Nanobody substitutions against Hahella glutamate racemase

A tryptophan on one helix of Hahella glutamate racemase offers its broad indole ring to a nanobody (VHH), in a site made largely of helices. The enzyme supplies D-glutamate for the bacterial cell wall.

Target sequence: MMANAHETKGPVAPALIIDSGSGGLSIWGHIRRHTPWLPTLYLADFGFYPYGDKSEQEIETRVRHIVEQVCECYPAQLIVVACNTASTVVLDHLRARFQQPVVGVVPAIKTAATHTKKQVIGLLATQGTVRRAYTDELIRDFARHCQVIKVGAPDLVQWGEDWVRGRSPDMARLRGVIQPFLEAEADQVVLGCTHFPLLKPFLYQLAPDINWVDSGEAIARRVAYLLQAQQSEGGEESTSHRAFYSGDKQDSEWERGAMALGFSSAEQIAL

Starting nanobody: QVQLVESGGGLVQPGRSLRLSCAASGYNLSDGMVAWYRQAPGKQRELVASINQNGSTNYADSVKGRFTISRDNGKNTVYLQMNSLKPEDTAVYYCNVFLFDYWGQGTQVTVSS

Structure prediction before any mutation:
Amino acid sequence: MMANAHETKGPVAPALIIDSGSGGLSIWGHIRRHTPWLPTLYLADFGFYPYGDKSEQEIETRVRHIVEQVCECYPAQLIVVACNTASTVVLDHLRARFQQPVVGVVPAIKTAATHTKKQVIGLLATQGTVRRAYTDELIRDFARHCQVIKVGAPDLVQWGEDWVRGRSPDMARLRGVIQPFLEAEADQVVLGCTHFPLLKPFLYQLAPDINWVDSGEAIARRVAYLLQAQQSEGGEESTSHRAFYSGDKQDSEWERGAMALGFSSAEQIAL
Amino acid sequence: QVQLVESGGGLVQPGRSLRLSCAASGYNLSDGMVAWYRQAPGKQRELVASINQNGSTNYADSVKGRFTISRDNGKNTVYLQMNSLKPEDTAVYYCNVFLFDYWGQGTQVTVSS
């Protein structure tokens, strides 16, 4: 039976945004701006954190389990894998398993290579991302004409986590991390981990002449594009944003940080 | 919809002061990191000052000691007090809410004798 427009007035199903921790909040922020009518579920998987230490099979199994468990209670219309590490592993498996569109994160190497004036660009990422053949292929495909300075900086993941909890990074140590980009005179640096855009204001304070490139705008535009194909016009539903986190211990600082960002709830869940 | 409206810019002589305001509607400025950026003609936009949700502040080296960012939660407004202004402070000043990338239209500050 084909439904007509008169019959389809139910609440808008949310997008599910998954990250190993708080890094996906930068992407969530762009989604809220581009599609303010879209409800969201955000999951920080602190119980499996960090993903960079896990095998590809472990990551695949974990992310599939999250989607299954969360969607059982809160059916989602779209899935965002807001973690660079997870996106390199899980997208094809999730697309084969689930009916919903699945959006992932790709380091913005093409964007940086297109906009550089000096043909010297940087990649700030985790050690795992720096070492992957996939990263080398992106550089070969899109940045062949550039010198690419790669810096693996896994400690910055924790500083992004600290920021959500109301703490600022150690600026002297952050300066040391980015020093190779300054010495090479890079004018574009790709933030190859979704936690790193949370540190953008501090990066601009230290290096205002560098353009710090992330993927959040592009992902939000992709989400908007996919929803436009599926969405009736003019939803009047109240918009709800719910945050969840896994792990054995309650994290009151994270709960307060998430609520301050505009989530209506921030709850520990068992996975 | 979120709107940020900057005000308080103008033409001033070197050594004088201005106070910029960023008033918000549709967003509670106490909930996020609010920043002032500036952009001089032909230059890239640079961060000047920021205030985090817990009230901690950061400043660019070029303005430290001269500029002060503050927030009035009752008026949903963030301020930039700019003292000892120099010609190199001439720029359009923008208010930004970091995580959501909300921007105002900007207010012009011109420091000239």

All structures and binding outcomes here are computed predictions, with no measurements behind them.

In the starting model, the target's Trp163 meets all three binding loops of the nanobody, through Met33 in CDR1, Asn52 in CDR2 and Phe98 in CDR3. The binder's Leu99 to Tyr102 lie along the target helix that carries Ser26, Trp28 and Arg33. Each variant is made from, and compared with, the best design so far.

Tyr102Phe, in CDR3, is predicted to weaken binding. Either ring rests against the target's Arg33, but the hydrogen bond from the binder's Asn52 to Trp163 disappears. The local contacts do not explain why removing a hydroxyl has this effect.

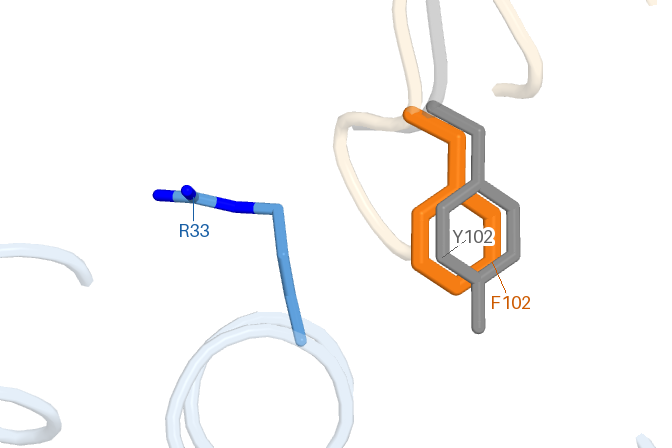
Tyr102Phe beside target Arg33, with the old side chain in gray, the new one in orange and the target in blue. In every panel, a dashed line is a polar contact in that particular model; only those that persist from model to model count as bonds in the text.

Asp101Gly, also in CDR3, scores far below the starting design. The aspartate lies against the target's Arg33, and with glycine the nanobody cannot be placed reliably. Losing a negative charge beside arginine may matter, as may a floppier loop.

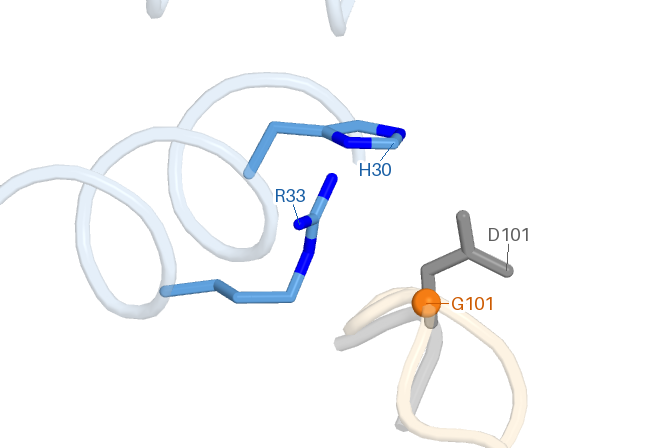
Asp101Gly, overlaid on the earlier pose, with target His30 and Arg33.

Leu99Tyr is computed to be strongly unfavorable. This CDR3 leucine fits among the target's Ser26, Trp28 and Leu261, whereas tyrosine yields no dependable binding geometry. Its long, rigid side chain may be too large for the space.

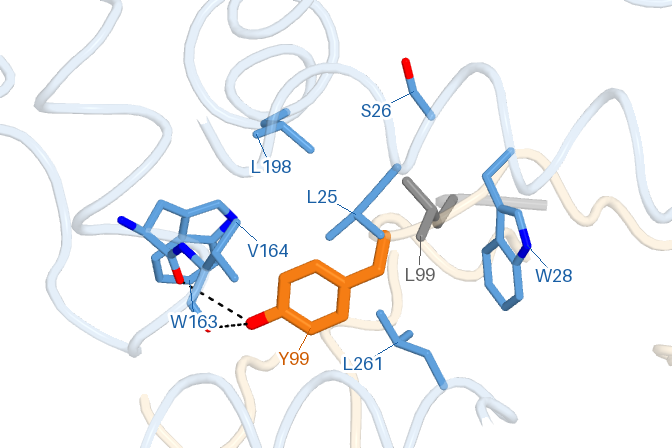
Leu99Tyr among target residues including Leu25, Ser26, Trp28 and Leu261.

With Asn58Asp in CDR2, the nanobody is predicted to bind much more weakly. The asparagine only grazes the target's Phe202 and Gln205, yet the variant has no convincing docked position. Such light contacts explain little, though a charge beside the phenyl ring or the loss of a hydrogen bond donor could be costly.

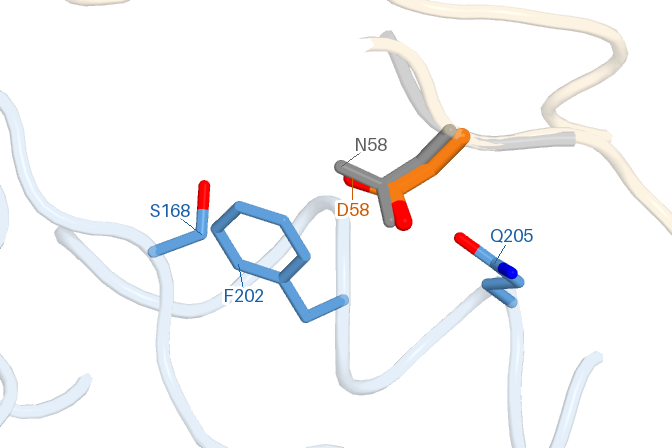
Asn58Asp with target Ser168, Phe202 and Gln205.

Gln53Phe, in CDR2, is predicted to strengthen binding. Glutamine hardly reaches the target's Trp163 and Val164, while the phenyl ring lies against Val164, Gly166, Gly257 and Ala260. These small residues probably leave a surface that a flat ring can cover. In the binder's framework, Glu46 gains contact with target Pro208 and Leu47 with Gln205, although Asn52 in CDR2 loses its hydrogen bond to Trp163. Phe53 is carried forward.

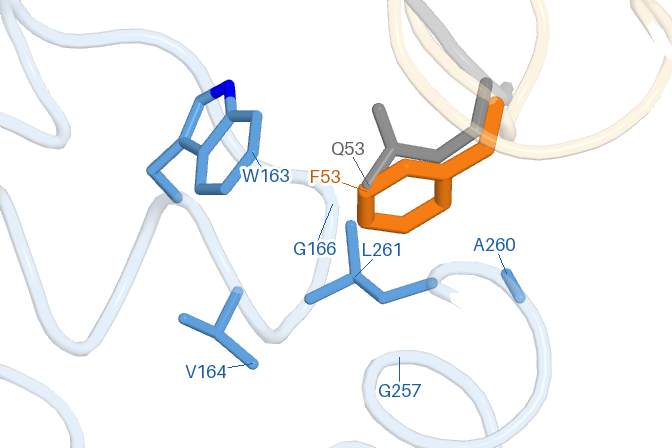
Gln53Phe with target Trp163, Val164, Gly166, Gly257 and Ala260.

Phe98Tyr, in CDR3, scores far below the best design so far. Phenylalanine contacts the target's Trp163, Leu198, Lys200 and Pro201. Tyrosine adds hydrogen bonds to the backbone of Pro197 and Leu198 but leaves Trp163, while the binder's Glu46 and Leu99 lose touch with Pro208 and Trp28, respectively. The new bonds apparently do not repay the lost packing.

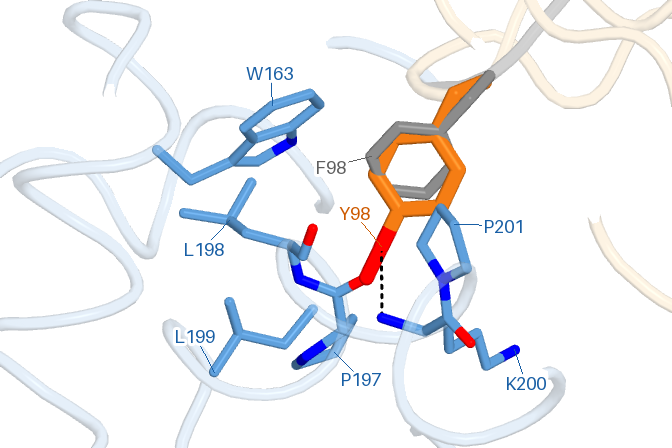
Phe98Tyr with target Trp163 and Pro197 through Pro201.

Phe98Ile is predicted to weaken binding greatly. No trustworthy complex emerges once the ring between the target's Trp163 and Pro201 is gone. Isoleucine is hydrophobic too, so the position seems to need the reach and flat shape of phenylalanine as well.

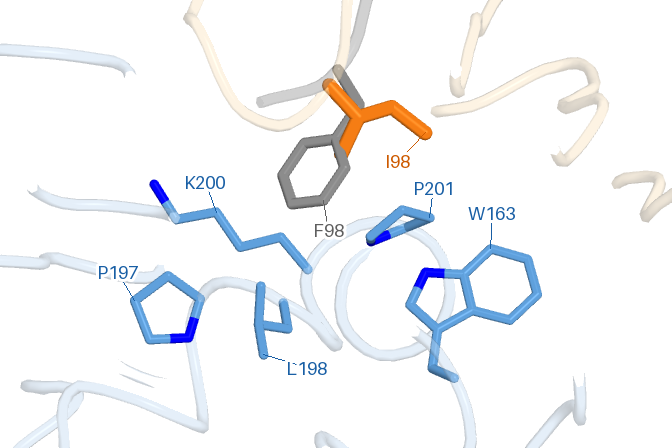
Phe98Ile with target Trp163, Leu198, Lys200 and Pro201.

Phe53Gly is computed to be highly unfavorable. It removes the ring covering the target's Val164, Gly166, Gly257 and Ala260, and the nanobody's placement becomes uncertain. Lost packing and a more flexible CDR2 could both contribute.

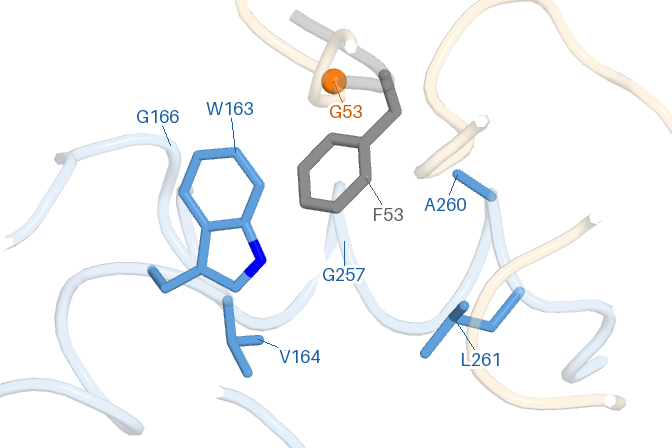
Phe53Gly with target Val164, Gly166, Gly257 and Ala260.

The Tyr59Asn variant is predicted to bind more weakly. This CDR2 tyrosine uses its backbone to hydrogen bond with the target's Gln205, which asparagine merely brushes. Contacts from binder Glu46 to Pro208 and from binder Leu99 to Leu25 also go. The tyrosine side chain may help hold its own backbone in position.

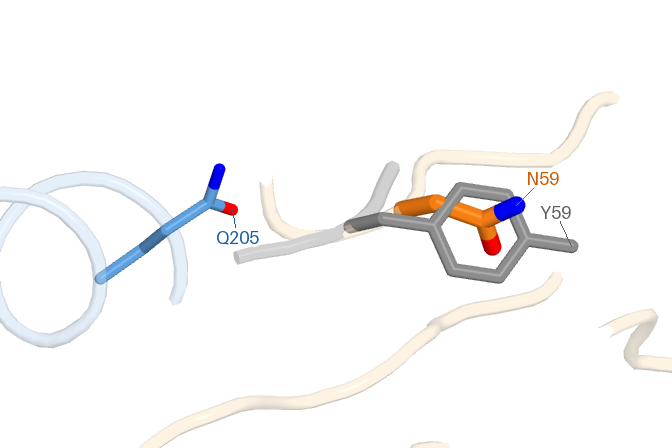
Tyr59Asn beside target Gln205.

Leu99Lys brings a large drop in predicted binding. Leucine here nestles against the target's Leu25, Ser26, Trp28 and Leu261, and the lysine variant finds no reliable fit. Burying a charge in such mostly nonpolar surroundings is likely to be expensive.

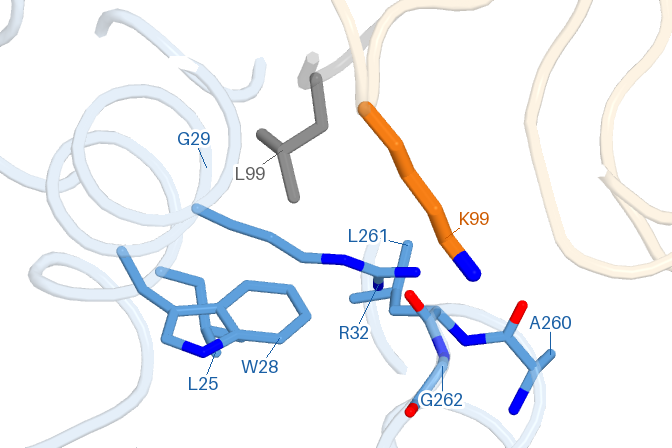
Leu99Lys, overlaid on the earlier pose, with target Leu25, Trp28, Arg32 and Leu261.

Met33Glu, in CDR1, is computed to be very unfavorable. Methionine spans the target's Trp163, Pro201 and Phe202. Glutamate keeps contact with Trp163 and hydrogen bonds to it, but gives up Pro201 and Phe202, and the binder's Glu46 parts from Pro208. As at position 98, a hydrogen bond seems a poor exchange for nonpolar contact.

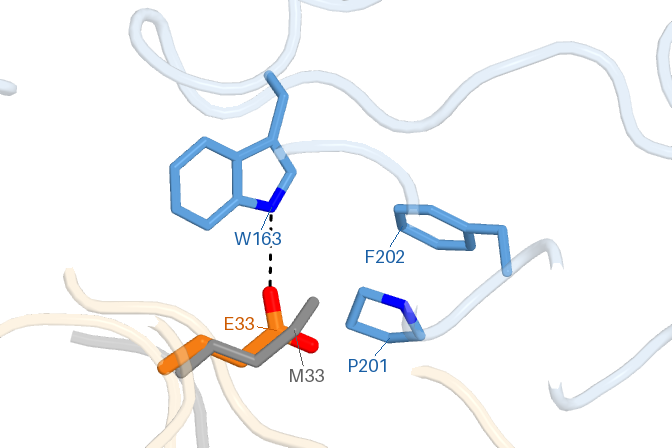
Met33Glu with target Trp163, Pro201 and Phe202.

With Asn52Met in CDR2, the nanobody is predicted to bind more tightly. The asparagine, its earlier hydrogen bond already gone, only skims the target's Trp163 and Gly166. Methionine settles against Trp163, plausibly because a flexible, sulfur-bearing chain suits the indole ring. Met52 is kept alongside Phe53.

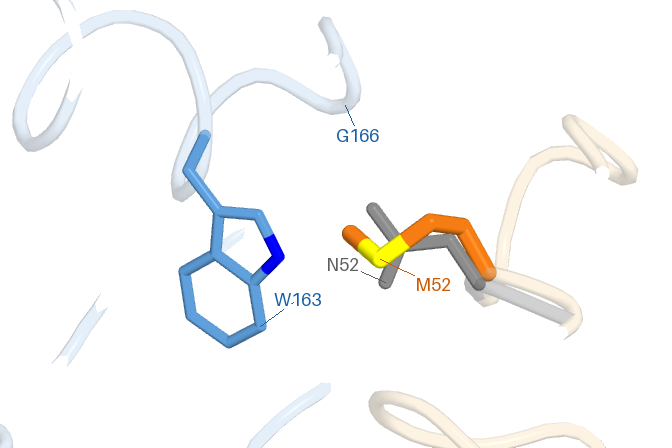
Asn52Met with target Trp163 and Gly166.

Gly32Leu, in CDR1, scores far below the best design so far. Glycine forms a backbone-to-backbone hydrogen bond with the target's Ala260, which leucine trades for contact with Leu261. The binder gains a hydrogen bond from Tyr27 to the backbone of Leu261 and a salt bridge from Asp101 to Arg33, but these do not compensate. Having no side chain probably lets glycine bring the backbones close together.

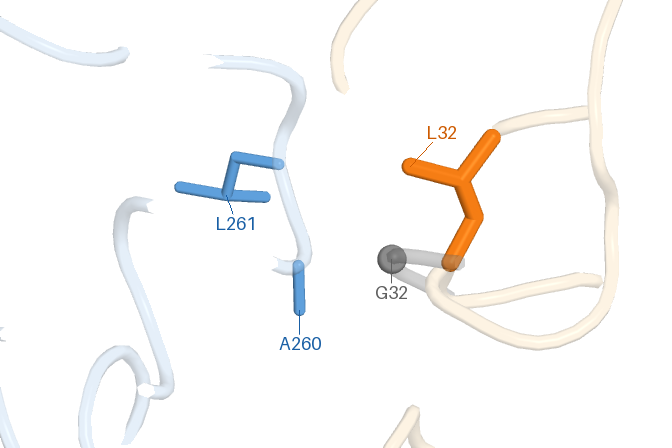
Gly32Leu with target Ala260 and Leu261.

Leu99Phe is predicted to weaken binding sharply. Leucine touches the target's Leu25, Ser26 and Leu261 in this design, while phenylalanine leaves the complex poorly defined. Since tyrosine also fares badly, the likely trouble is the size and shape of a ring, with or without a hydroxyl.

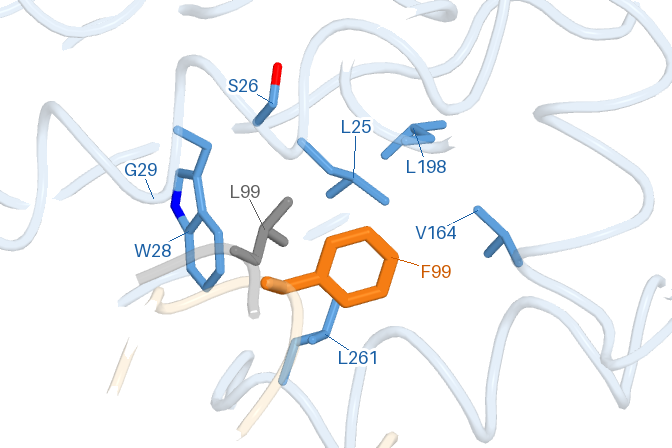
Leu99Phe among target residues including Leu25, Ser26, Trp28 and Leu261.

Phe53Tyr is computed to be favorable. The ring stays against the target's Gly166, Gly257 and Ala260, and the residue now hydrogen bonds to the backbone of Val164 and Gly166. The gain probably comes from adding these bonds while preserving the ring's packing, even though the binder's Leu99 loses contact with Leu25. Tyr53 is carried forward with Met52.

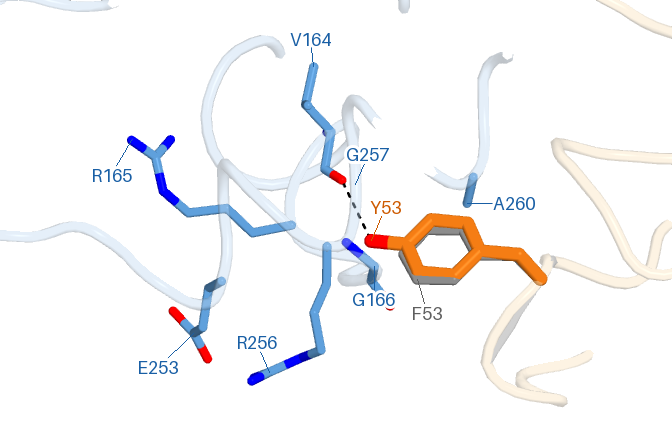
Phe53Tyr with target Val164, Arg165, Gly166, Gly257 and Ala260.

Asp31Trp, in CDR1, scores below the best design so far. Aspartate rests on the target's Ala260. Tryptophan keeps that contact and adds Gly262, and the binder's Leu99 regains Leu25. The contacts do not account for the decline.

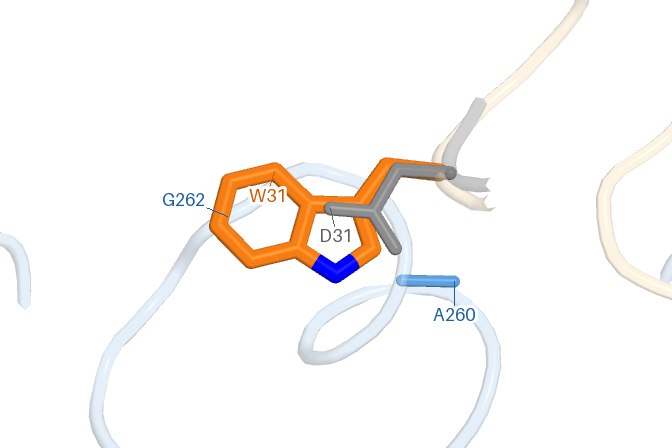
Asp31Trp with target Ala260 and Gly262.

The Tyr53Gly variant is predicted to bind far more weakly. Glycine has neither the ring that covers the target's Gly257 and Ala260 nor a hydroxyl to offer Val164 and Gly166, and no credible binding arrangement results. This agrees with the outcome of Phe53Gly.

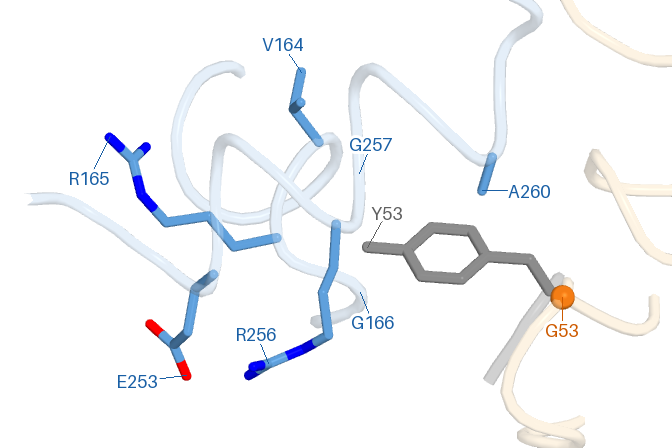
Tyr53Gly, overlaid on the earlier pose, with target Val164, Gly166, Gly257 and Ala260.

The best design overall is Asn52Met + Gln53Tyr. It scores far above the starting nanobody, and its interface is modelled with confidence.

Final nanobody: QVQLVESGGGLVQPGRSLRLSCAASGYNLSDGMVAWYRQAPGKQRELVASIMYNGSTNYADSVKGRFTISRDNGKNTVYLQMNSLKPEDTAVYYCNVFLFDYWGQGTQVTVSS

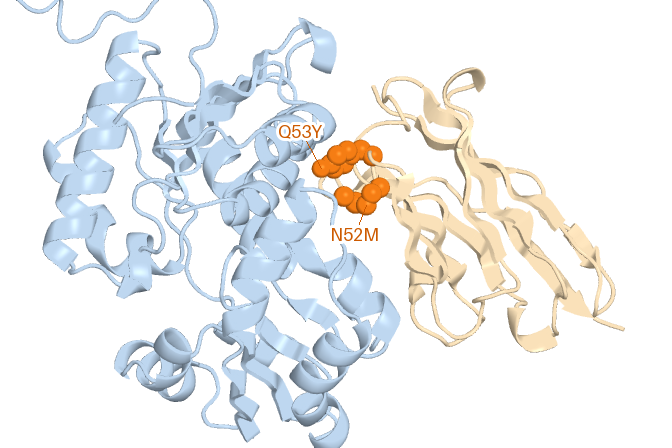
The final complex, with the target in pale blue, the binder in pale orange and the side chains changed by Asn52Met + Gln53Tyr as orange spheres.

The predictions favor a binder that surrounds the target's Trp163 with nonpolar side chains: methionine at 33 and 52, and phenylalanine at 98. At binder position 53 they favor an aromatic ring over the target's Gly166, Gly257 and Ala260, preferably tyrosine, which also bonds to the backbone there. Leucine is preferred at 99, against the target's Ser26, Trp28 and Leu261. The binder's Gly32 is worth keeping for its backbone bond to Ala260, as are Asn58 and Tyr59, which both hydrogen bond to Gln205 in the final model. Its Asp31, Asp101 and Tyr102 each score above the one replacement tried.

The predictions disfavor charge at binder positions 33, 58 and 99, rings at 99, added bulk at 31 and 32, glycine at 53 and 101, and isoleucine or tyrosine at 98. On this target, a new hydrogen bond is predicted to help where the residue keeps its packing, as at 53, and does not make up for packing lost around Trp163, as at 33 and 98.